# Editing an antibody against a bacterial DUF4160 domain-containing protein

The target is a bacterial DUF4160 domain-containing protein, possibly a single domain of it: MAKVLREQGFRAVVYPNDHRPAHVHVIEAESEAVFDLHCPGGPPALRENYGFSRQDLRKIETILSRQITDICERWRAIHGAA

The starting antibody Fv, numbered sequentially along each chain: VH: EVQLVESGGGLVQPGGSLRLSCATSGYTSNIIYTHWVRQAPGKGLEWVASIDTYDGETNYNQRFKGRFTISLDKSKRTAYLQMNSLRAEDTAVYYCASEDADGNSYWGQGTLVTVSS VL: DIQMTQSPSSLSASVGDRVTITCRASQSISLIRGKLLHWYQQKPGKAPKVLISYADKLQSGVPSRFSGSGSGTDFTLTISSLQPEDFATYYCQHDDAELWTFGQGTKVEIK

Folding the sequences together gives this model.
Amino acid sequence: MAKVLREQGFRAVVYPNDHRPAHVHVIEAESEAVFDLHCPGGPPALRENYGFSRQDLRKIETILSRQITDICERWRAIHGAA
Amino acid sequence: EVQLVESGGGLVQPGGSLRLSCATSGYTSNIIYTHWVRQAPGKGLEWVASIDTYDGETNYNQRFKGRFTISLDKSKRTAYLQMNSLRAEDTAVYYCASEDADGNSYWGQGTLVTVSS
Amino acid sequence: DIQMTQSPSSLSASVGDRVTITCRASQSISLIRGKLLHWYQQKPGKAPKVLISYADKLQSGVPSRFSGSGSGTDFTLTISSLQPEDFATYYCQHDDAELWTFGQGTKVEIK
């Protein structure tokens, strides 16, 4: 799997052989969330949450939104068009 | 078929330096990471470092921080491991390994580094 | 960092036996889509070879007698009917997209 972002202790990763639509897994310690990216311009949307607080999810959304163009380009480089 | 070939191993004195190379040949859709992994004689596998082929970001096993440097020359499809201040305990076979976008893993056959007076 | 502990360190078994190797992570490594745990086989003088990815995904070309299971901190590699070519050392490995961590290995010897 490929790390596409690390910020404020959060890691966003992309799995190999993953299916569309474009998404990332966000991990910190034992918590995990899945966000649909809605490439190319977002907005990222929460799909699943395991263990993150509402405050953490808002931070994650902000981080992903700010970097959405770069994240979507990395998704395309890995898997092709979203 | 993807092939990885390590080179640059050999005998070196303690305190010396050595640069290993990992050349990639064959077709692949997208190599994402290249890693170095070592194995001392009769011992287990120990991860050394990785490099992200997209942005050049590096990660290191803390045991080697400051002594070993991983790098990549995309035009030559070759990764490098620069090893400085070598010690007897750095004696090992050094493997390179790569991961692609389809989840495939590729390993070279290793190059032996011997650190001895 | 997460430590990976394998058990047993070595074992001796006969052809046809069912062999089980365990790997314990120092903290949970399970994720929604998979477990960040891979299994490798290494024969003497050869490079390691990936057998199983994400705890239970058998790699292409690997015989079906190999299987993996587990979640959280506890993971298992099983060889359902040991063959002479399975004499090797087996490693578990954690991949968190930044660091790799190997278990210490389990040597499987044929009686």

All structures and binding effects here come from computation rather than measurement.

## 1. VH D52E

What happens when this CDR-H2 aspartate grows by one methylene? The variant is predicted to bind more weakly. D52 forms a salt bridge with target R74, whereas with glutamate the antibody cannot be placed reliably. The charge is unchanged, so reach or geometry probably matters. The starting design remains the template, the best design so far and the base for the next variant.

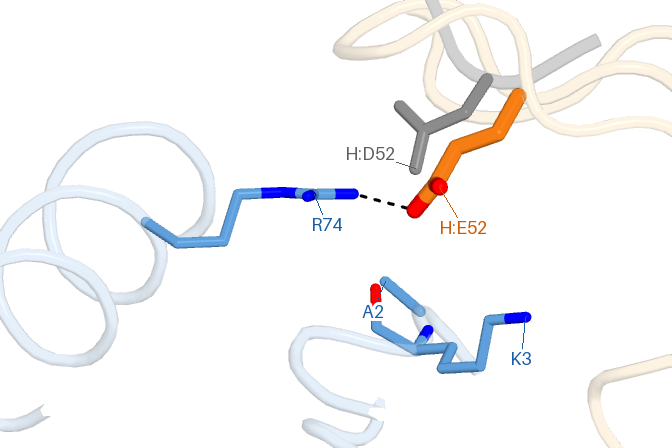
VH D52E near target A2, K3 and R74, with the old side chain gray, the new one orange and target residues blue. Here and below, any dashes link polar atoms that lie close in one sampled model; the text counts only contacts that most of the models share.

## 2. VL G34F

How does an aromatic ring fare in place of a CDR-L1 glycine? The modelled interaction gets stronger. Glycine has no lasting target contact, while phenylalanine packs against target Y15, although VL I32 stops packing against target E32. The ring plausibly covers aromatic surface that glycine leaves unused. This variant becomes the template.

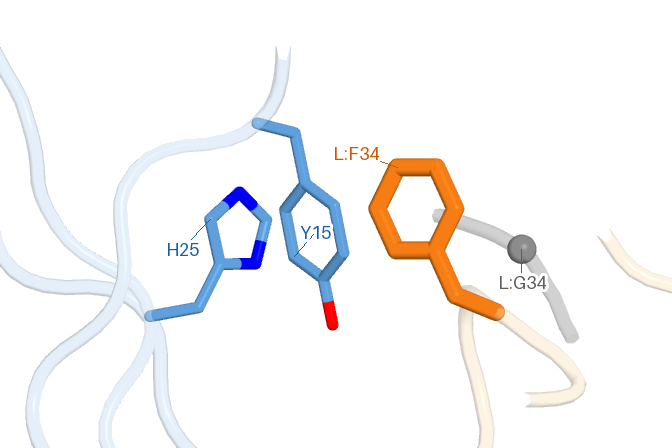
VL G34F with target Y15 and H25.

## 3. VH I32V + VH Y54I + VH E99Q + VL A97D

What comes of editing all three VH CDRs together with CDR-L3? The result is expected to be a stronger binder and becomes the template.

VH V32 keeps isoleucine's contact with target A2. VH I54 touches target A77, where tyrosine also reached R74. VH 99 goes from grazing target M1 to no persistent contact, and VL 97 moves from target M1 and K3 to A2 and K3.

The antibody also shifts. VH D55 gains a salt bridge with target R74, and VH A101 trades packing against target I78 for a backbone hydrogen bond with M1. VL R33 leaves the like-charged target R47, while VL I32 loses its hydrogen bond to target E32. No single edit can be credited.

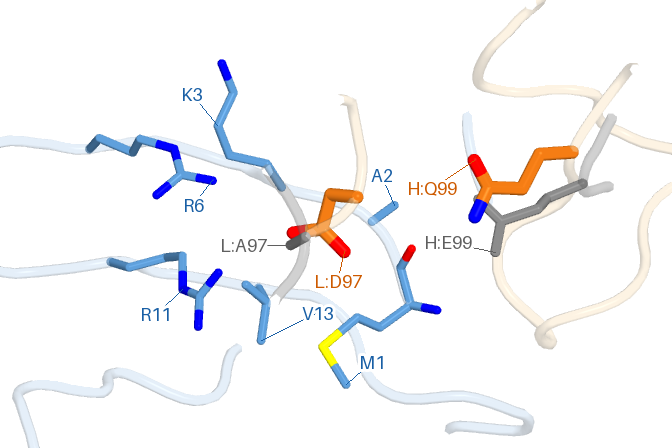
VL A97D and VH E99Q with target M1, A2, K3, R6, R11 and V13.

## 4. VL D96I

What if a CDR-L3 acid becomes hydrophobic? Predicted binding weakens, and the template stays. D96 forms salt bridges with target R6 and R11, but isoleucine only brushes R11. VL D97 picks up a bridge to R11 while losing its packing against target A2 and K3. The arginines appear to favor a carboxylate at VL 96.

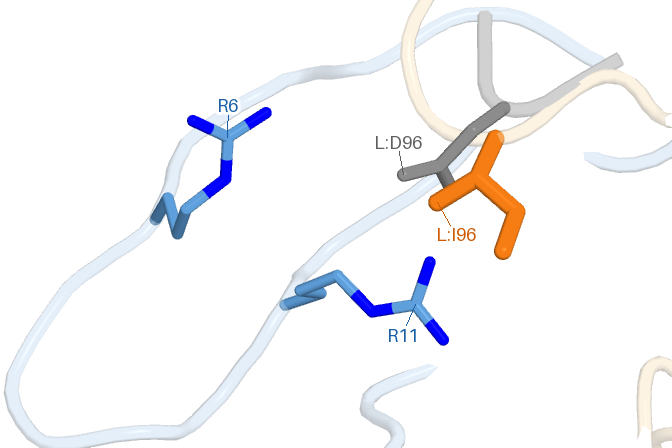
VL D96I with target R6 and R11.

## 5. VL D97Y

How does the neighboring position respond to tyrosine? The modelled interaction is about as strong as before, so the template keeps aspartate. D97 rests against target A2 and K3, while tyrosine spreads across M1, K3, R11 and V13. Broader packing may offset the loss of a negative charge beside basic residues.

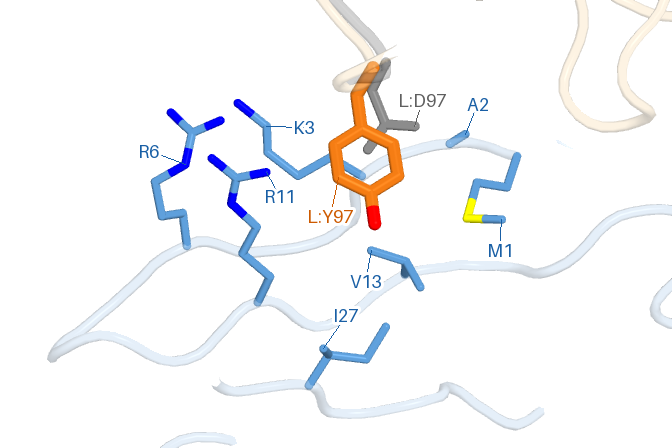
VL D97Y with target M1, A2, K3, R6, R11, V13 and I27.

## 6. VL D97G

And with no side chain at that position? This variant is expected to be a much weaker binder and is set aside. Aspartate's packing against target A2 and K3 gives way to glancing contact with M1 and K3, and VL L31 and F34 both lose target M1. Since tyrosine is tolerated, missing bulk or added loop flexibility is a likelier cause than charge alone.

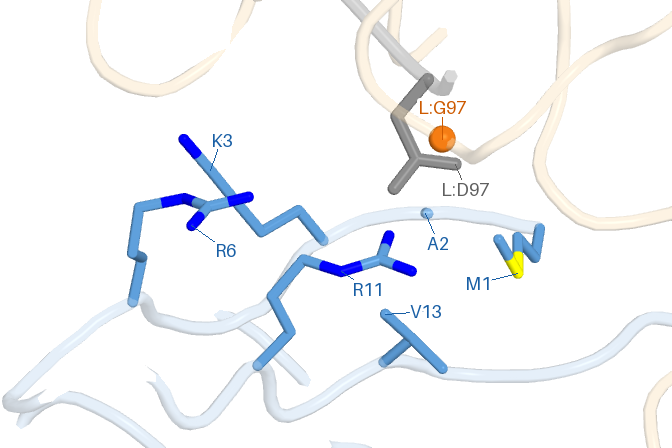
VL D97G with target M1, A2, K3, R6, R11 and V13.

## 7. VH N30Q + VH Y33L + VH A101E + VH D102F

What follows from changing CDR-H1 and CDR-H3 together? The modelled interaction gets far weaker, leaving the template unchanged. Beforehand, N30, A101 and D102 hydrogen-bond to the target backbone at I78, M1 and N17 respectively, and Y33 skims target K3 and R74. No dependable binding arrangement emerges afterward. Disturbing those hydrogen bonds could be responsible, but the edits cannot be separated.

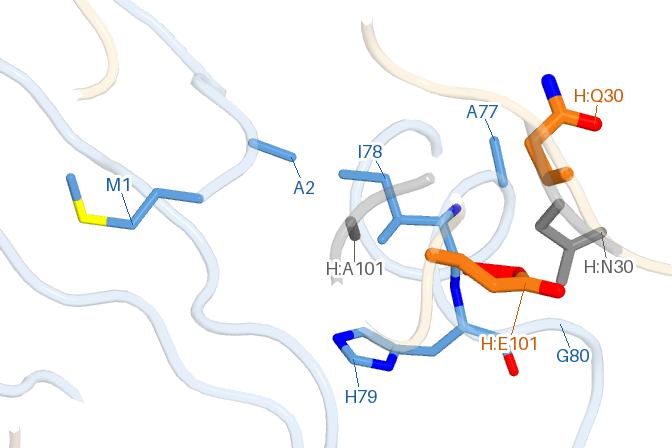
VH A101E and VH N30Q with target M1, A2, A77, I78, H79 and G80.

## 8. VL S30N

What does exchanging one small polar residue for another do in CDR-L1? The antibody is predicted to bind more tightly, and N30 joins the template. Neither residue holds a contact with the target. Elsewhere, VL I32 gains packing against target I27, and VL D97 gains a salt bridge with target R11. The benefit seems indirect, perhaps arising from loop shape.

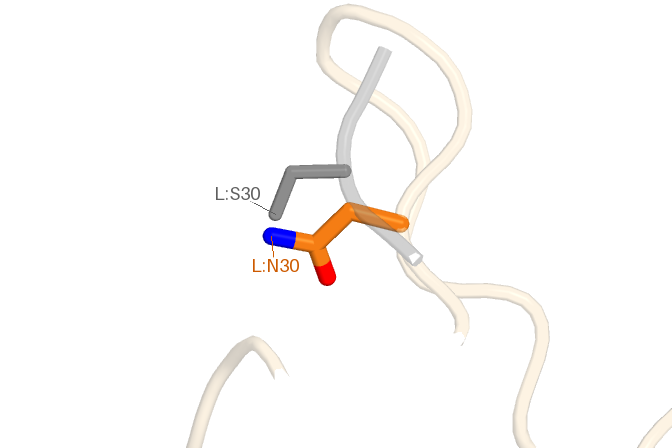
VL S30N, with no target residue close enough to be drawn.

## 9. VL F34Q

How does a polar amide compare with the CDR-L1 ring? Predicted binding falls sharply, so phenylalanine stays. In the template, F34 lies against target M1, Y15 and P16, while the glutamine variant has no trustworthy placement. With glycine also doing less well, this largely nonpolar patch appears to prefer a broad hydrophobic partner.

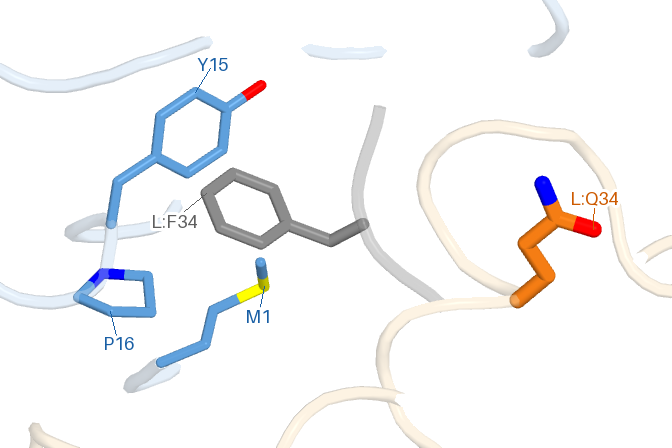
VL F34Q laid onto the template's pose, with target M1, Y15 and P16.

## 10. VH Y27M

What happens when a CDR-H1 tyrosine becomes methionine? The variant is expected to be a weaker binder and is dropped. Neither side chain consistently touches the target, though VL L36 loses its packing against target M1. The contacts do not really explain this result; tyrosine may help support the loop.

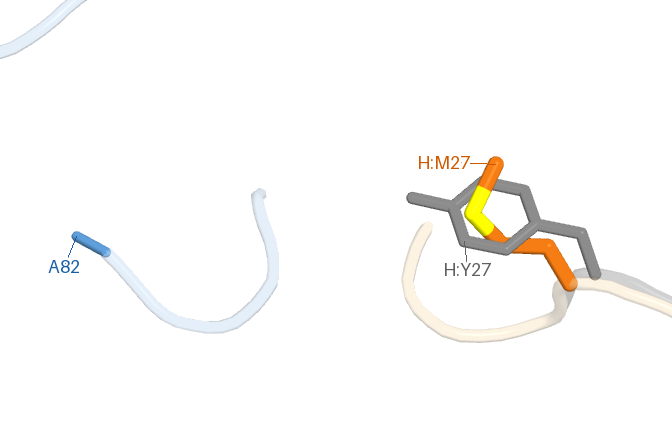
VH Y27M with target A82.

## 11. VL L31F

What about enlarging a CDR-L1 leucine to phenylalanine? The modelled interaction weakens, and the template retains leucine. L31 packs against target M1, R11 and I27. Phenylalanine keeps these and adds V13, but VL L36 loses target M1. The rigid ring may unsettle neighboring packing, so an added contact need not be a gain.

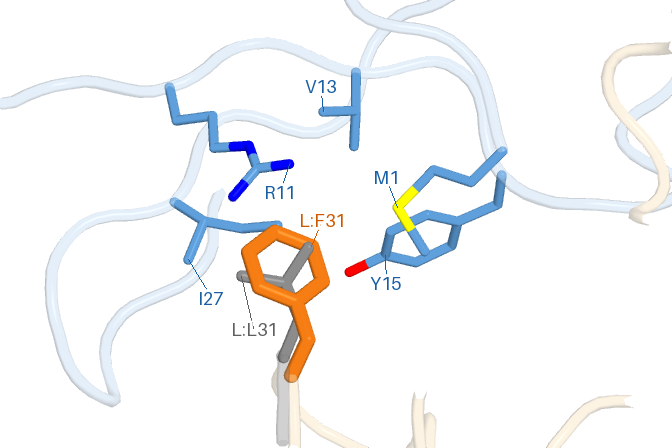
VL L31F with target M1, R11, V13, Y15 and I27.

## 12. VH S29R + VH V32T + VL D97V + VL E98R

How does the antibody fare with more positive charge across CDR-H1 and CDR-L3? It is predicted to bind far more weakly, and the template stands. Before the edits, VH S29 has no regular contact, VH V32 touches target A2, VL D97 engages target A2, K3 and R11, and VL E98 forms salt bridges with target K3 and R6. The variant's position on the target is unresolved. Repulsion from this basic patch is plausible, though no edit is isolated.

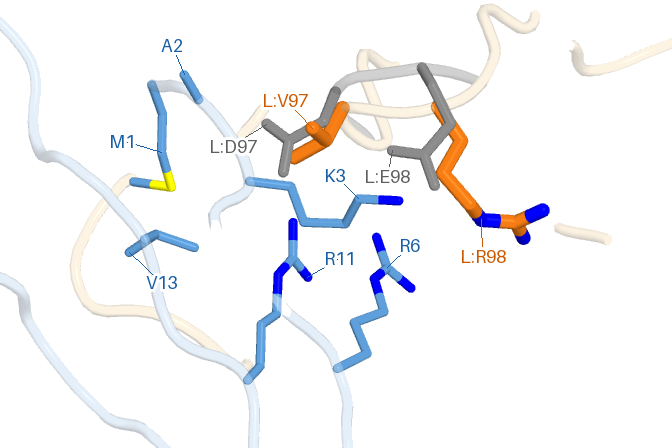
VL D97V and VL E98R laid onto the template's pose, with target M1, A2, K3, R6, R11 and V13.

## 13. VH S29N + VH E57W + VL R33L + VL L36F

What results from this mostly hydrophobic set in CDR-H1, CDR-H2 and CDR-L1? A much weaker binder is expected, and none of the edits is kept. In the template, VH S29 lacks a stable contact, VH E57 forms a salt bridge with target K3, and VL R33 and L36 pack against target Y15 and M1 respectively. The variant yields no convincing complex. Losing the bridge or crowding target M1 might contribute.

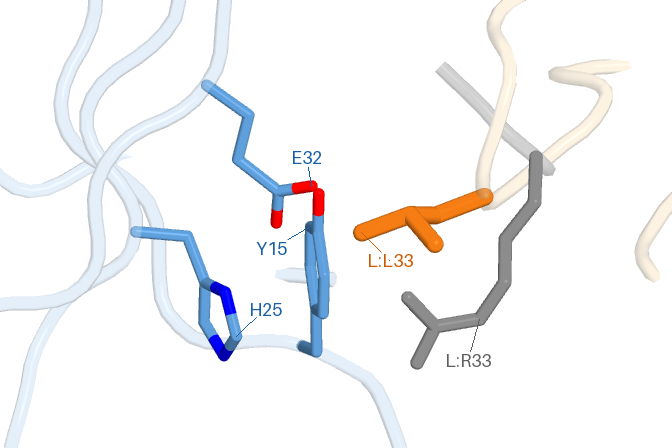
VL R33L laid onto the template's pose, with target Y15, H25 and E32.

## 14. VH D102V

What does valine do in place of this CDR-H3 aspartate? Modelled binding gets weaker, so the template keeps D102. Aspartate packs against target N17 and hydrogen-bonds to its backbone, while valine only grazes M1, P16 and N17. Its side chain cannot hydrogen-bond, and a new bond from VH N30 to the target's G80 backbone apparently does not compensate.

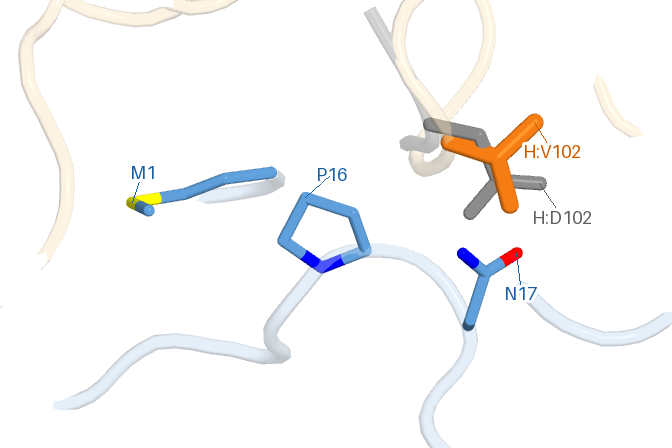
VH D102V with target M1, P16 and N17.

## 15. VH D52N

What if this CDR-H2 aspartate keeps its size but loses its charge? The variant is predicted to bind much more weakly and is not adopted. The salt bridge with target R74 gives way to a hydrogen bond with the target's K3 backbone. VH D55 also switches from R74 to K3, VH I54 loses target A77, and VL D96 loses its bridge to target R6. Together with the glutamate variant, this suggests that both charge and length matter.

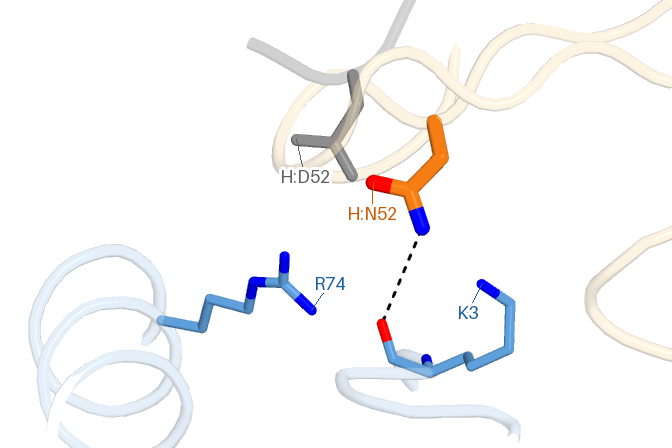
VH D52N with target K3 and R74.

## 16. VH V32F + VH Y33I + VL L31Y + VL F34Q

What happens when aromatic rings are redistributed within CDR-H1 and CDR-L1? The modelled interaction is far weaker, and the template is retained. There, VH V32 touches target A2, VH Y33 brushes target K3 and R74, and VL L31 and F34 flank target M1. The variant cannot be positioned with confidence. VL F34Q alone causes a large predicted loss and may suffice here, leaving the other edits' effects unknown.

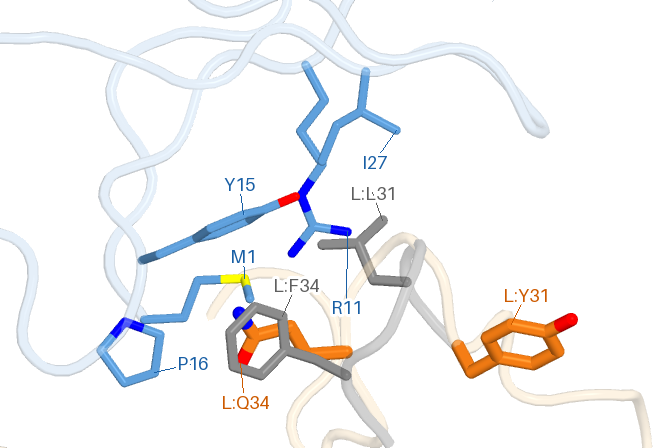
VL F34Q and VL L31Y laid onto the template's pose, with target M1, R11, Y15, P16 and I27.

## What this target wants from a binder

The best design is variant 8, carrying VH I32V + VH Y54I + VH E99Q + VL S30N + VL G34F + VL A97D. It is predicted to bind far more tightly than the start, with moderate confidence in its modelled interface.

Its sequence: VH: EVQLVESGGGLVQPGGSLRLSCATSGYTSNIVYTHWVRQAPGKGLEWVASIDTIDGETNYNQRFKGRFTISLDKSKRTAYLQMNSLRAEDTAVYYCASQDADGNSYWGQGTLVTVSS VL: DIQMTQSPSSLSASVGDRVTITCRASQSINLIRFKLLHWYQQKPGKAPKVLISYADKLQSGVPSRFSGSGSGTDFTLTISSLQPEDFATYYCQHDDDELWTFGQGTKVEIK

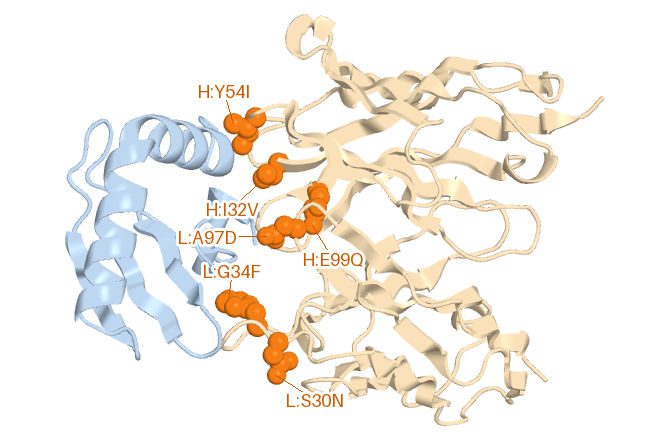
The final complex, with the target pale blue, the binder pale orange and side chains that differ from the start as orange spheres.

The predictions favor acids facing the target's basic residues, especially aspartate at VH 52 for R74 and at VL 96 for R6 and R11. VH D55, VH E57 and VL E98 add salt bridges, though none is tested alone. VL 97 accepts aspartate or tyrosine, and VH 102 favors aspartate over valine beside target N17.

Around target M1, Y15, P16 and I27, the predictions favor fitted hydrophobic packing, with phenylalanine at VL 34 and leucine at VL 31. VL N30 and VH Y27 are preferred too, apparently for indirect reasons.

They disfavor lengthening or neutralizing VH D52, making VL D96 or VH D102 hydrophobic, reducing VL 97 to glycine, enlarging VL L31 and replacing the VL F34 ring with a polar side chain.